Client: My target is a CsoR family transcriptional regulator from Eubacteriales.

Target sequence: MSRHYDKSLDNRLAAIEGHVRAVRQMLTEDKECEDILLQLSAIQGSLEKLGKIILKDHLNNCVKEGIQRGDTQVLERFNQVLDKYL

Starting minibinder: PSPAERARRRTIRKIDAEIEFVQELLDIYRRWLRDLAGVLTPRERRLAKAEIRKLTRYEADLHRLRAAQ

Predicted starting complex, target first:
Amino acid sequence: MSRHYDKSLDNRLAAIEGHVRAVRQMLTEDKECEDILLQLSAIQGSLEKLGKIILKDHLNNCVKEGIQRGDTQVLERFNQVLDKYL
Amino acid sequence: PSPAERARRRTIRKIDAEIEFVQELLDIYRRWLRDLAGVLTPRERRLAKAEIRKLTRYEADLHRLRAAQ
């Protein structure tokens, strides 16, 4: 898997982008506030899921490769980011 | 189902997803300690073990939160 681009992650983010655009359209159509809030909550969930996928993939691939190449800081940097997500 | 019950179900689904995520990370760190012993420095081993402890504690907290739902 390429370290700089992942088509699956791009597709997931594109879906979230489309969802955000849909909410913008709801605002212009004067949709109910409660309906808009439900969509925003769903977008938040999608972003959280994407972040977890990125963290897991980064640990399993990029951090592992960094360790194998002798990067002495990559694991500590990753753990610091992970701790903020917990 | 009532609005309250739908909210409860959403909360349980979020907790379960978080538990699964934590378990996947634990699997990775534990595999490294087993399979990369010759590659990990002593410092890297300590960092992995410390993170396993944090993740294990967090998983326990999630199980308690789930049980309280």

Consultant: All the structures and binding outcomes we discuss are computed predictions, not laboratory measurements.

Client: I need a binder at least as good as the starting one. Does the F21H mutant clear that bar?

Consultant: No, it is predicted to fall far short. Phe21, on the binder's first helix, rests against target Lys52 and Leu55. With histidine there is no reliable bound pose to inspect, but a smaller, more polar ring probably suits those hydrocarbon surfaces poorly. The starting design remains the parent sequence.

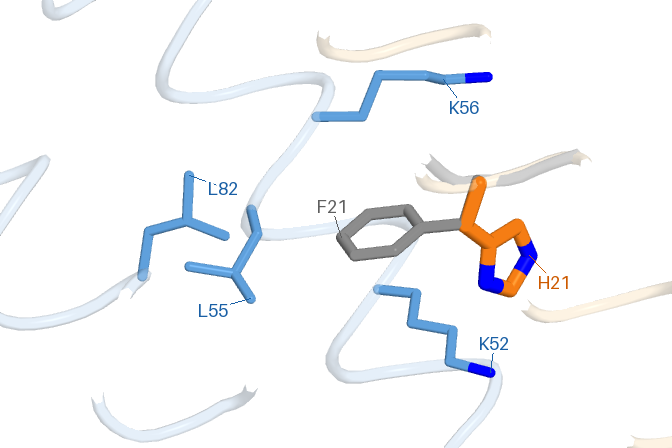
F21H laid onto the starting pose, with the old side chain gray, the new one orange, and target Lys52, Leu55, Lys56 and Leu82 blue. Dashes in these pictures mark polar contacts in a single prediction; the discussion ignores those that don't recur across predictions.

Client: Would you expect E18Q/E44I to help the binder engage the target?

Consultant: Yes, it should help. On the first helix, Gln18 trades glutamate's salt bridge with target Lys52 for hydrogen bonds to that lysine and the backbone of target Tyr85. On the second, Glu44 lies against target Ile67 and Leu75, whereas Ile44 meets Ile67, Gly70 and Thr72. Removing a charge from that greasy patch plausibly helps, though neither substitution can be credited alone. Both enter the parent sequence.

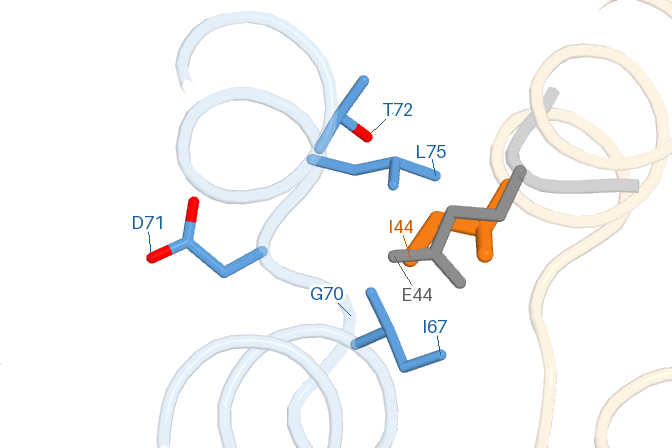
E44I beside target Ile67, Gly70, Thr72 and Leu75.

Client: How does binding shift, if at all, with W32F?

Consultant: Predicted binding shifts upward. Either ring at this first-helix position contacts target Leu59, Lys64 and Ile67, so the contacts alone don't explain the gain. Phenylalanine, smaller and lacking a polar NH, may fit more comfortably. It joins the parent sequence.

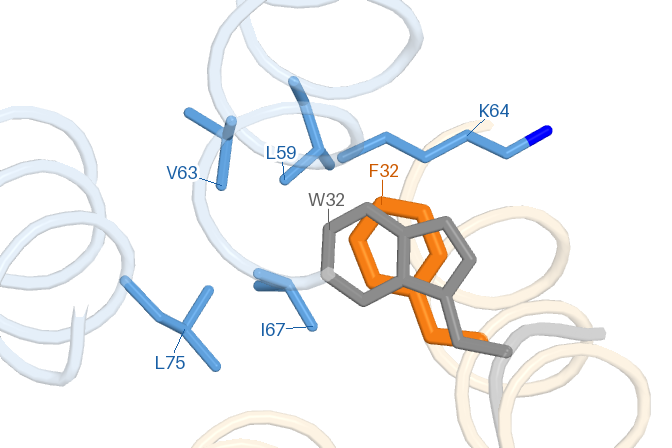
W32F among target Leu59, Val63, Lys64 and Ile67.

Client: Is E24D at least as good as that new parent sequence?

Consultant: Yes, it is predicted to match it. Aspartate is one carbon shorter, yet still reaches from the first helix to lie against target Lys56 and form the same salt bridge. With nothing gained, the binder keeps Glu24.

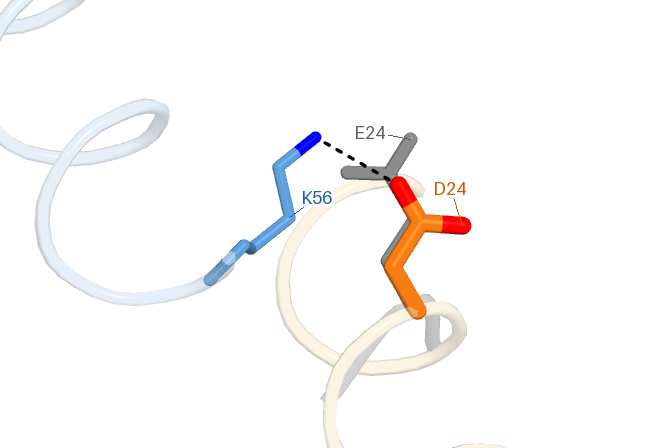
E24D next to target Lys56.

Client: Would you expect D27A to help engagement?

Consultant: No, modelled engagement seems unaffected. Neither aspartate nor alanine at this first-helix position holds a lasting contact with the target, which is probably why the charge is dispensable. The parent sequence stands.

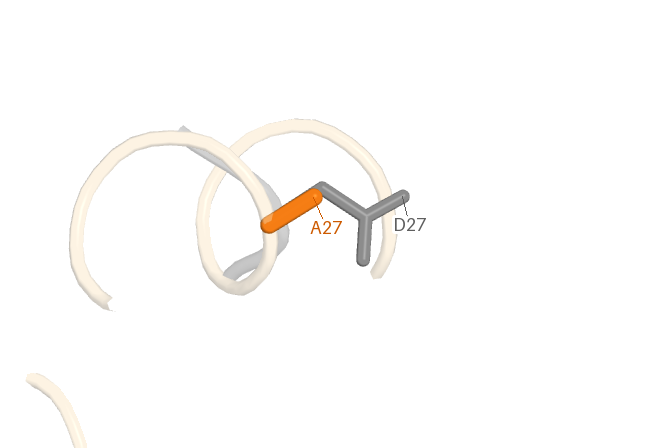
D27A, with no target residue near enough to draw.

Client: Can you tell me whether binding shifts with E20Q?

Consultant: It doesn't shift appreciably in the prediction. Glu20, also on the binder's first helix, has no consistent partner on the target, and the neutral amide finds none either. The substitution is not carried forward.

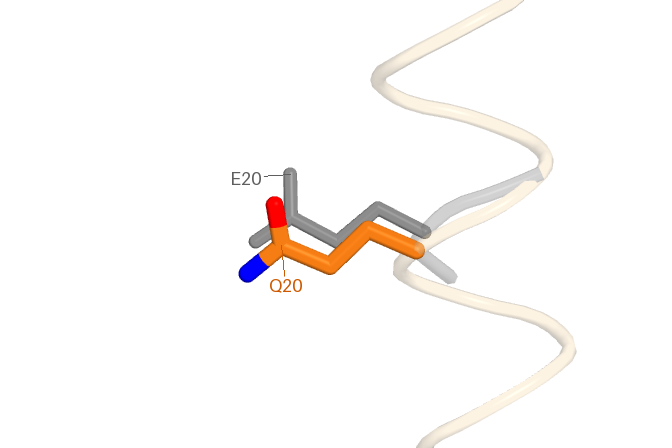
E20Q, with no target residue within drawing range.

Client: I need to at least equal the parent sequence. Does R43K do that?

Consultant: Yes, its predicted binding is about equal. Arg43, on the binder's second helix, forms a salt bridge with target Glu76, and lysine preserves it. Either positive side chain seems to serve, and arginine stays.

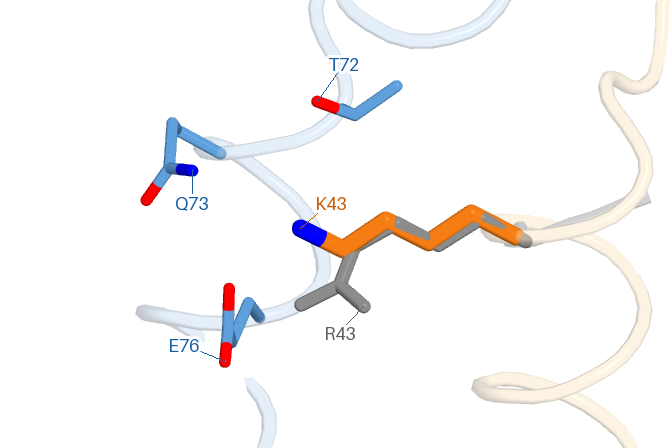
R43K near target Thr72, Gln73 and Glu76.

Client: Should E51Q help the binder engage?

Consultant: No, computed engagement is about the same. Glu51, on the binder's second helix, touches target Asn79 and Leu82 and sits near the like charge of Asp83. Glutamine replaces that repulsion with a hydrogen bond and keeps the Asn79 contact, but loses Leu82. The effects may cancel, and Glu51 remains.

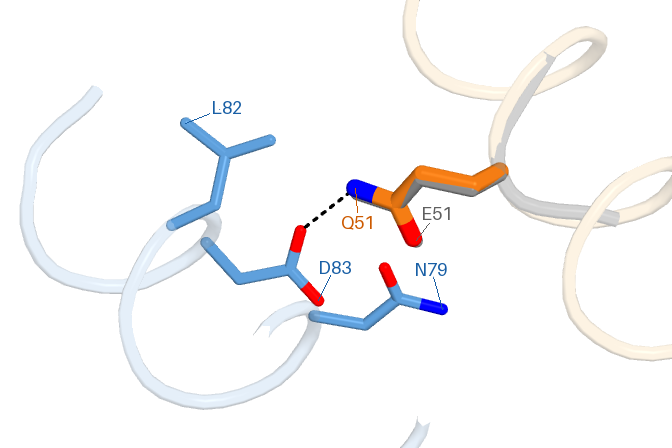
E51Q facing target Asn79, Leu82 and Asp83.

Client: Which way, if any, does binding move with L36S?

Consultant: It is predicted to move downward. Leu36, in the loop between the binder's helices, leans on target Lys64 and Gln68. Serine touches Ile67 instead, and binder Phe32 loses contact with target Leu59. A small polar group probably cannot replace leucine's bulk, so the parent sequence keeps Leu36.

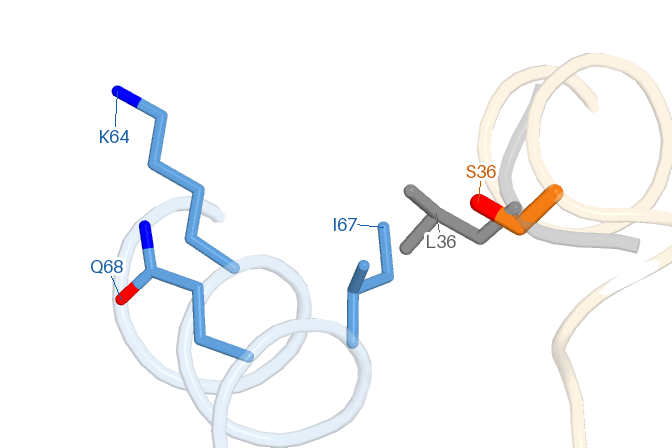
L36S alongside target Lys64, Ile67 and Gln68.

Client: Does the L47H mutant clear the bar set by the parent sequence?

Consultant: No, its predicted binding falls far short. Leu47, on the binder's second helix, sits against target Leu75 and Glu76. Histidine retains only Glu76, and binder Arg43 loses its salt bridge to that glutamate. The polar ring seems to spoil both a hydrophobic contact and the neighbouring charge pair. Leucine stays.

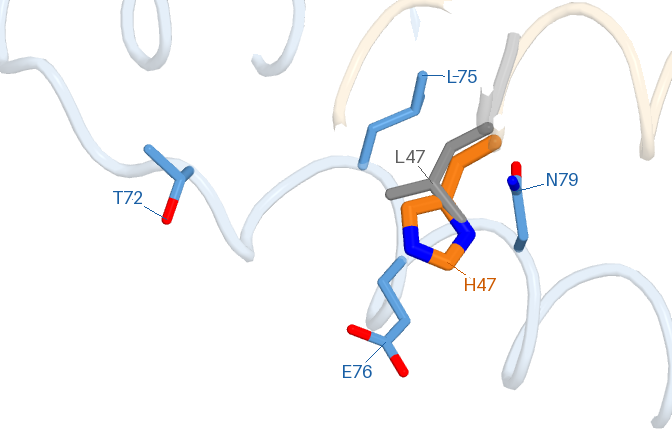
L47H with target Thr72, Leu75, Glu76 and Asn79.

Client: Would you expect A17K to help?

Consultant: No, engagement looks unchanged in the prediction. Ala17, on the binder's first helix, only grazes target Lys52, and lysine does likewise. The added charge may simply point into solvent. Alanine is retained.

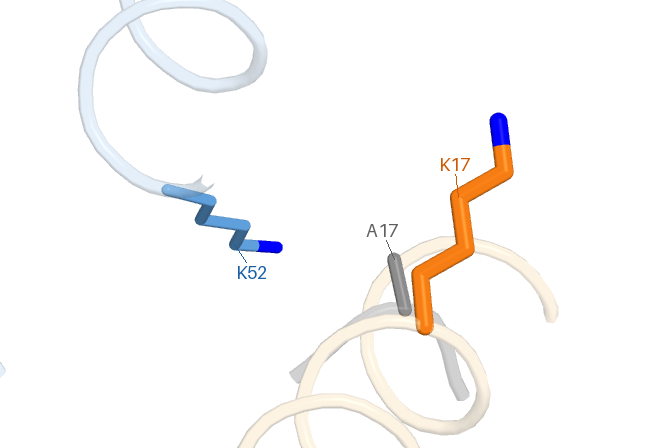
A17K near target Lys52.

Client: How does binding shift, if at all, with E24Q?

Consultant: Modelled binding holds level. Glutamine still lies along target Lys56, with a hydrogen bond replacing the salt bridge. Taken with E24D, this suggests that a polar partner serves here with or without a charge. The parent sequence is unchanged.

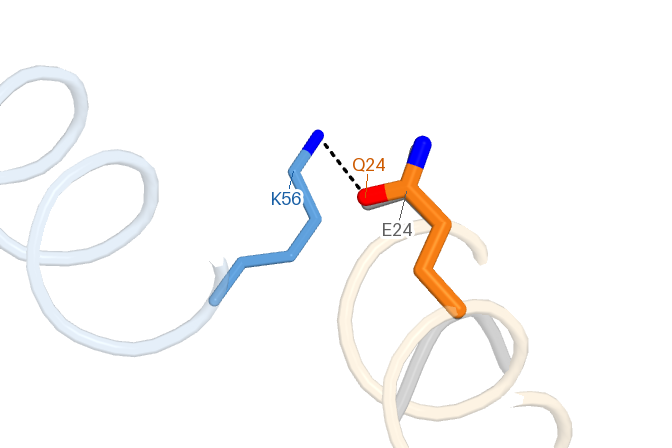
E24Q beside target Lys56.

Client: Is the double mutant E24D/E51M at least as good as the parent sequence?

Consultant: Yes, it is expected to match it. Binder Asp24 keeps the salt bridge to target Lys56, while Met51 contacts target Asn79 and Leu82 without placing a negative charge near Asp83. Nearby packing rearranges, with binder Phe21 gaining target Leu82 but losing Leu55 and Leu86. Again, removing the repulsion brings no clear benefit, and neither substitution is kept.

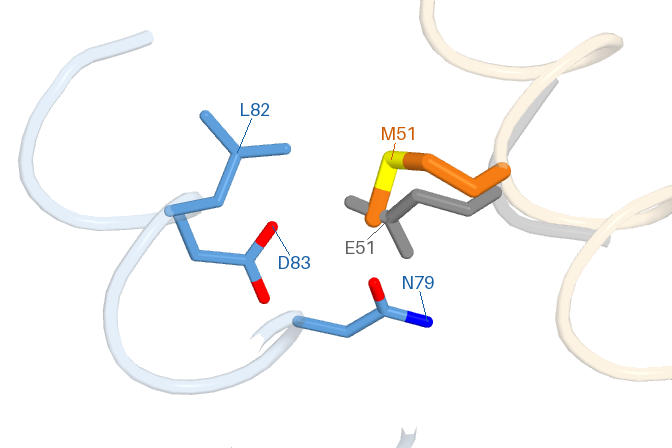
E51M against target Asn79, Leu82 and Asp83.

Client: Would you expect A48V to help this binder engage the target?

Consultant: Yes, it is predicted to help. Alanine and valine at this second-helix position both merely brush target Leu75, so direct contact doesn't explain it. Elsewhere, binder Gln18 regains its hydrogen bond to the backbone of target Tyr85, binder Leu36 picks up target Ile67, and binder Phe21 exchanges target Leu55 and Leu86 for Leu82. The extra bulk may adjust how the helices sit. Val48 enters the parent sequence.

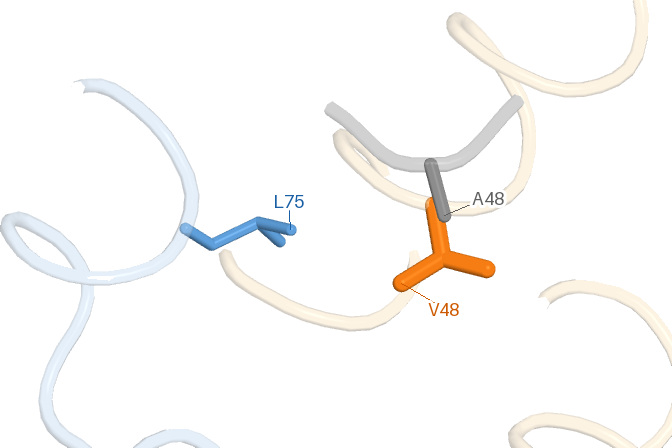
A48V near target Leu75.

Client: Can you tell me how binding shifts with L25F?

Consultant: It doesn't shift, as predicted against the updated parent sequence. Leu25, on the binder's first helix, touches target Leu82, and phenylalanine also reaches target Leu55, Lys56, Leu59 and Phe78. However, binder Glu24 no longer packs against target Lys56, nor binder Leu36 against target Ile67, which may offset the broader contact. Leu25 stays.

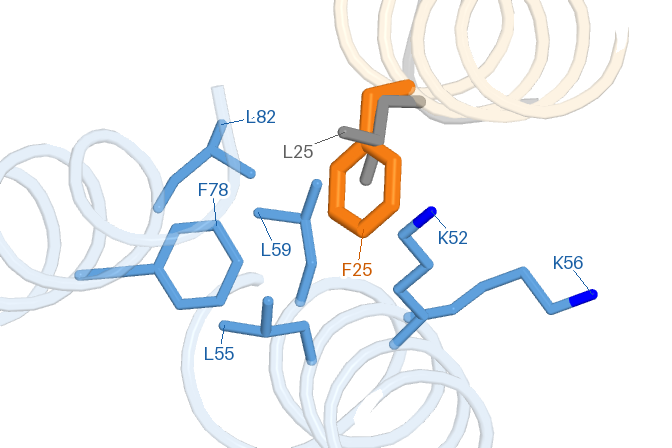
L25F among target Leu55, Lys56, Leu59, Phe78 and Leu82.

Client: Does V39S measure up to the parent sequence?

Consultant: Yes, the two are predicted to bind similarly. Val39, in the binder's loop, only skims target Gln68, and serine lightly touches Ile67 and Gln68. Unlike binder Leu36, it apparently has little packing to lose. Valine remains.

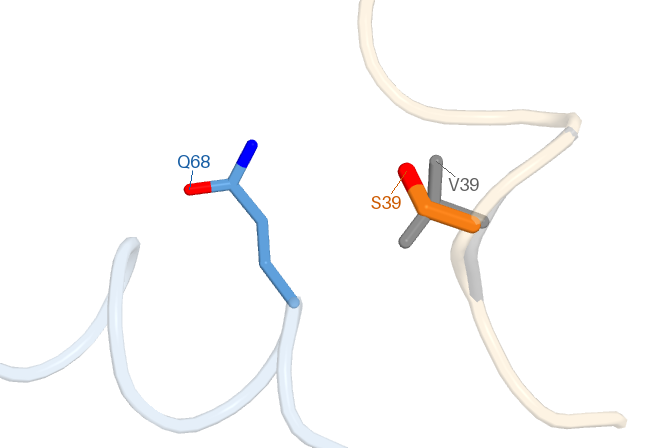
V39S next to target Gln68.

Client: Would you expect L25F/I28K to help engagement?

Consultant: No, it is expected to hinder it. Binder Phe25 makes the same broad contacts as before, and Lys28, on the same helix, meets target Leu59 and Asn60 just as isoleucine does. The second helix gains some packing, but in the binder's loop Leu36 loses target Lys64 and Ile67, and Leu40 also loses Ile67. Since L25F alone is neutral, the likely cause is lysine's charge beside a hydrophobic surface, at least in this combination. Neither substitution is kept.

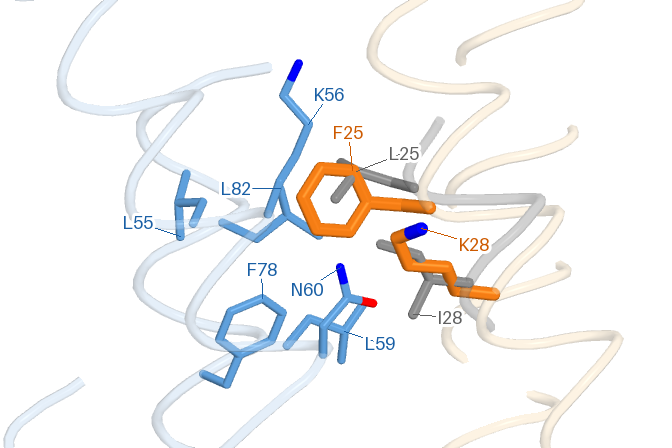
L25F/I28K with target Leu55, Lys56, Leu59, Asn60, Phe78 and Leu82.

Client: Which design is best overall?

Consultant: The one carrying E18Q/W32F/E44I/A48V. It is predicted to bind far better than the start, with a confidently modelled interface.

Its sequence: PSPAERARRRTIRKIDAQIEFVQELLDIYRRFLRDLAGVLTPRIRRLVKAEIRKLTRYEADLHRLRAAQ

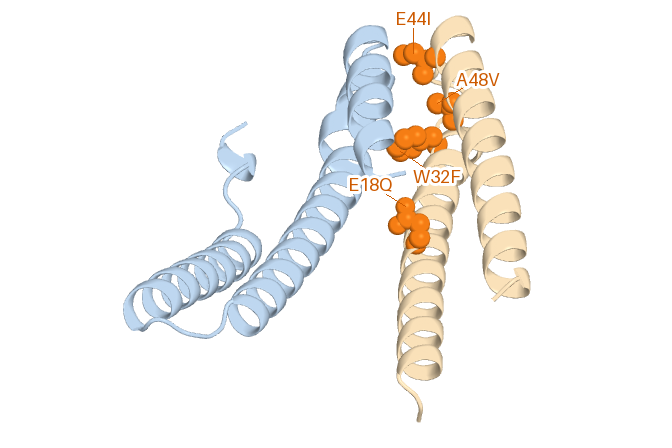
The final complex, with the target pale blue, the binder pale orange and the E18Q/W32F/E44I/A48V side chains as orange spheres.

Client: What does this target want from a binder?

Consultant: The predictions favor a hydrophobic face spanning both helices and the loop. On the first helix, that means Phe21 against target Lys52, Lys56, Leu82 and Tyr85, Ile28 against target Leu59, and phenylalanine over tryptophan at 32. Binder Leu36 and Ile44 flank target Ile67, binder Leu47 covers target Leu75, and valine is preferred to alanine at 48. Ile44 is supported only together with Gln18, which hydrogen-bonds to the target.

The binder's Tyr29, Leu40, Leu55 and Tyr58 add packing, and its Lys54 pairs with target Asp83, but their importance is untested. Its polar contacts look more forgiving, with an acid or amide serving at 24, arginine or lysine at 43, and glutamate, glutamine or methionine at 51.

The predictions argue against histidine at binder positions 21 and 47, serine at 36 and probably lysine at 28. They show no reward for a larger ring at 25 or the peripheral substitutions at 17, 20, 27 and 39. Above all, they favor keeping the main packing positions nonpolar.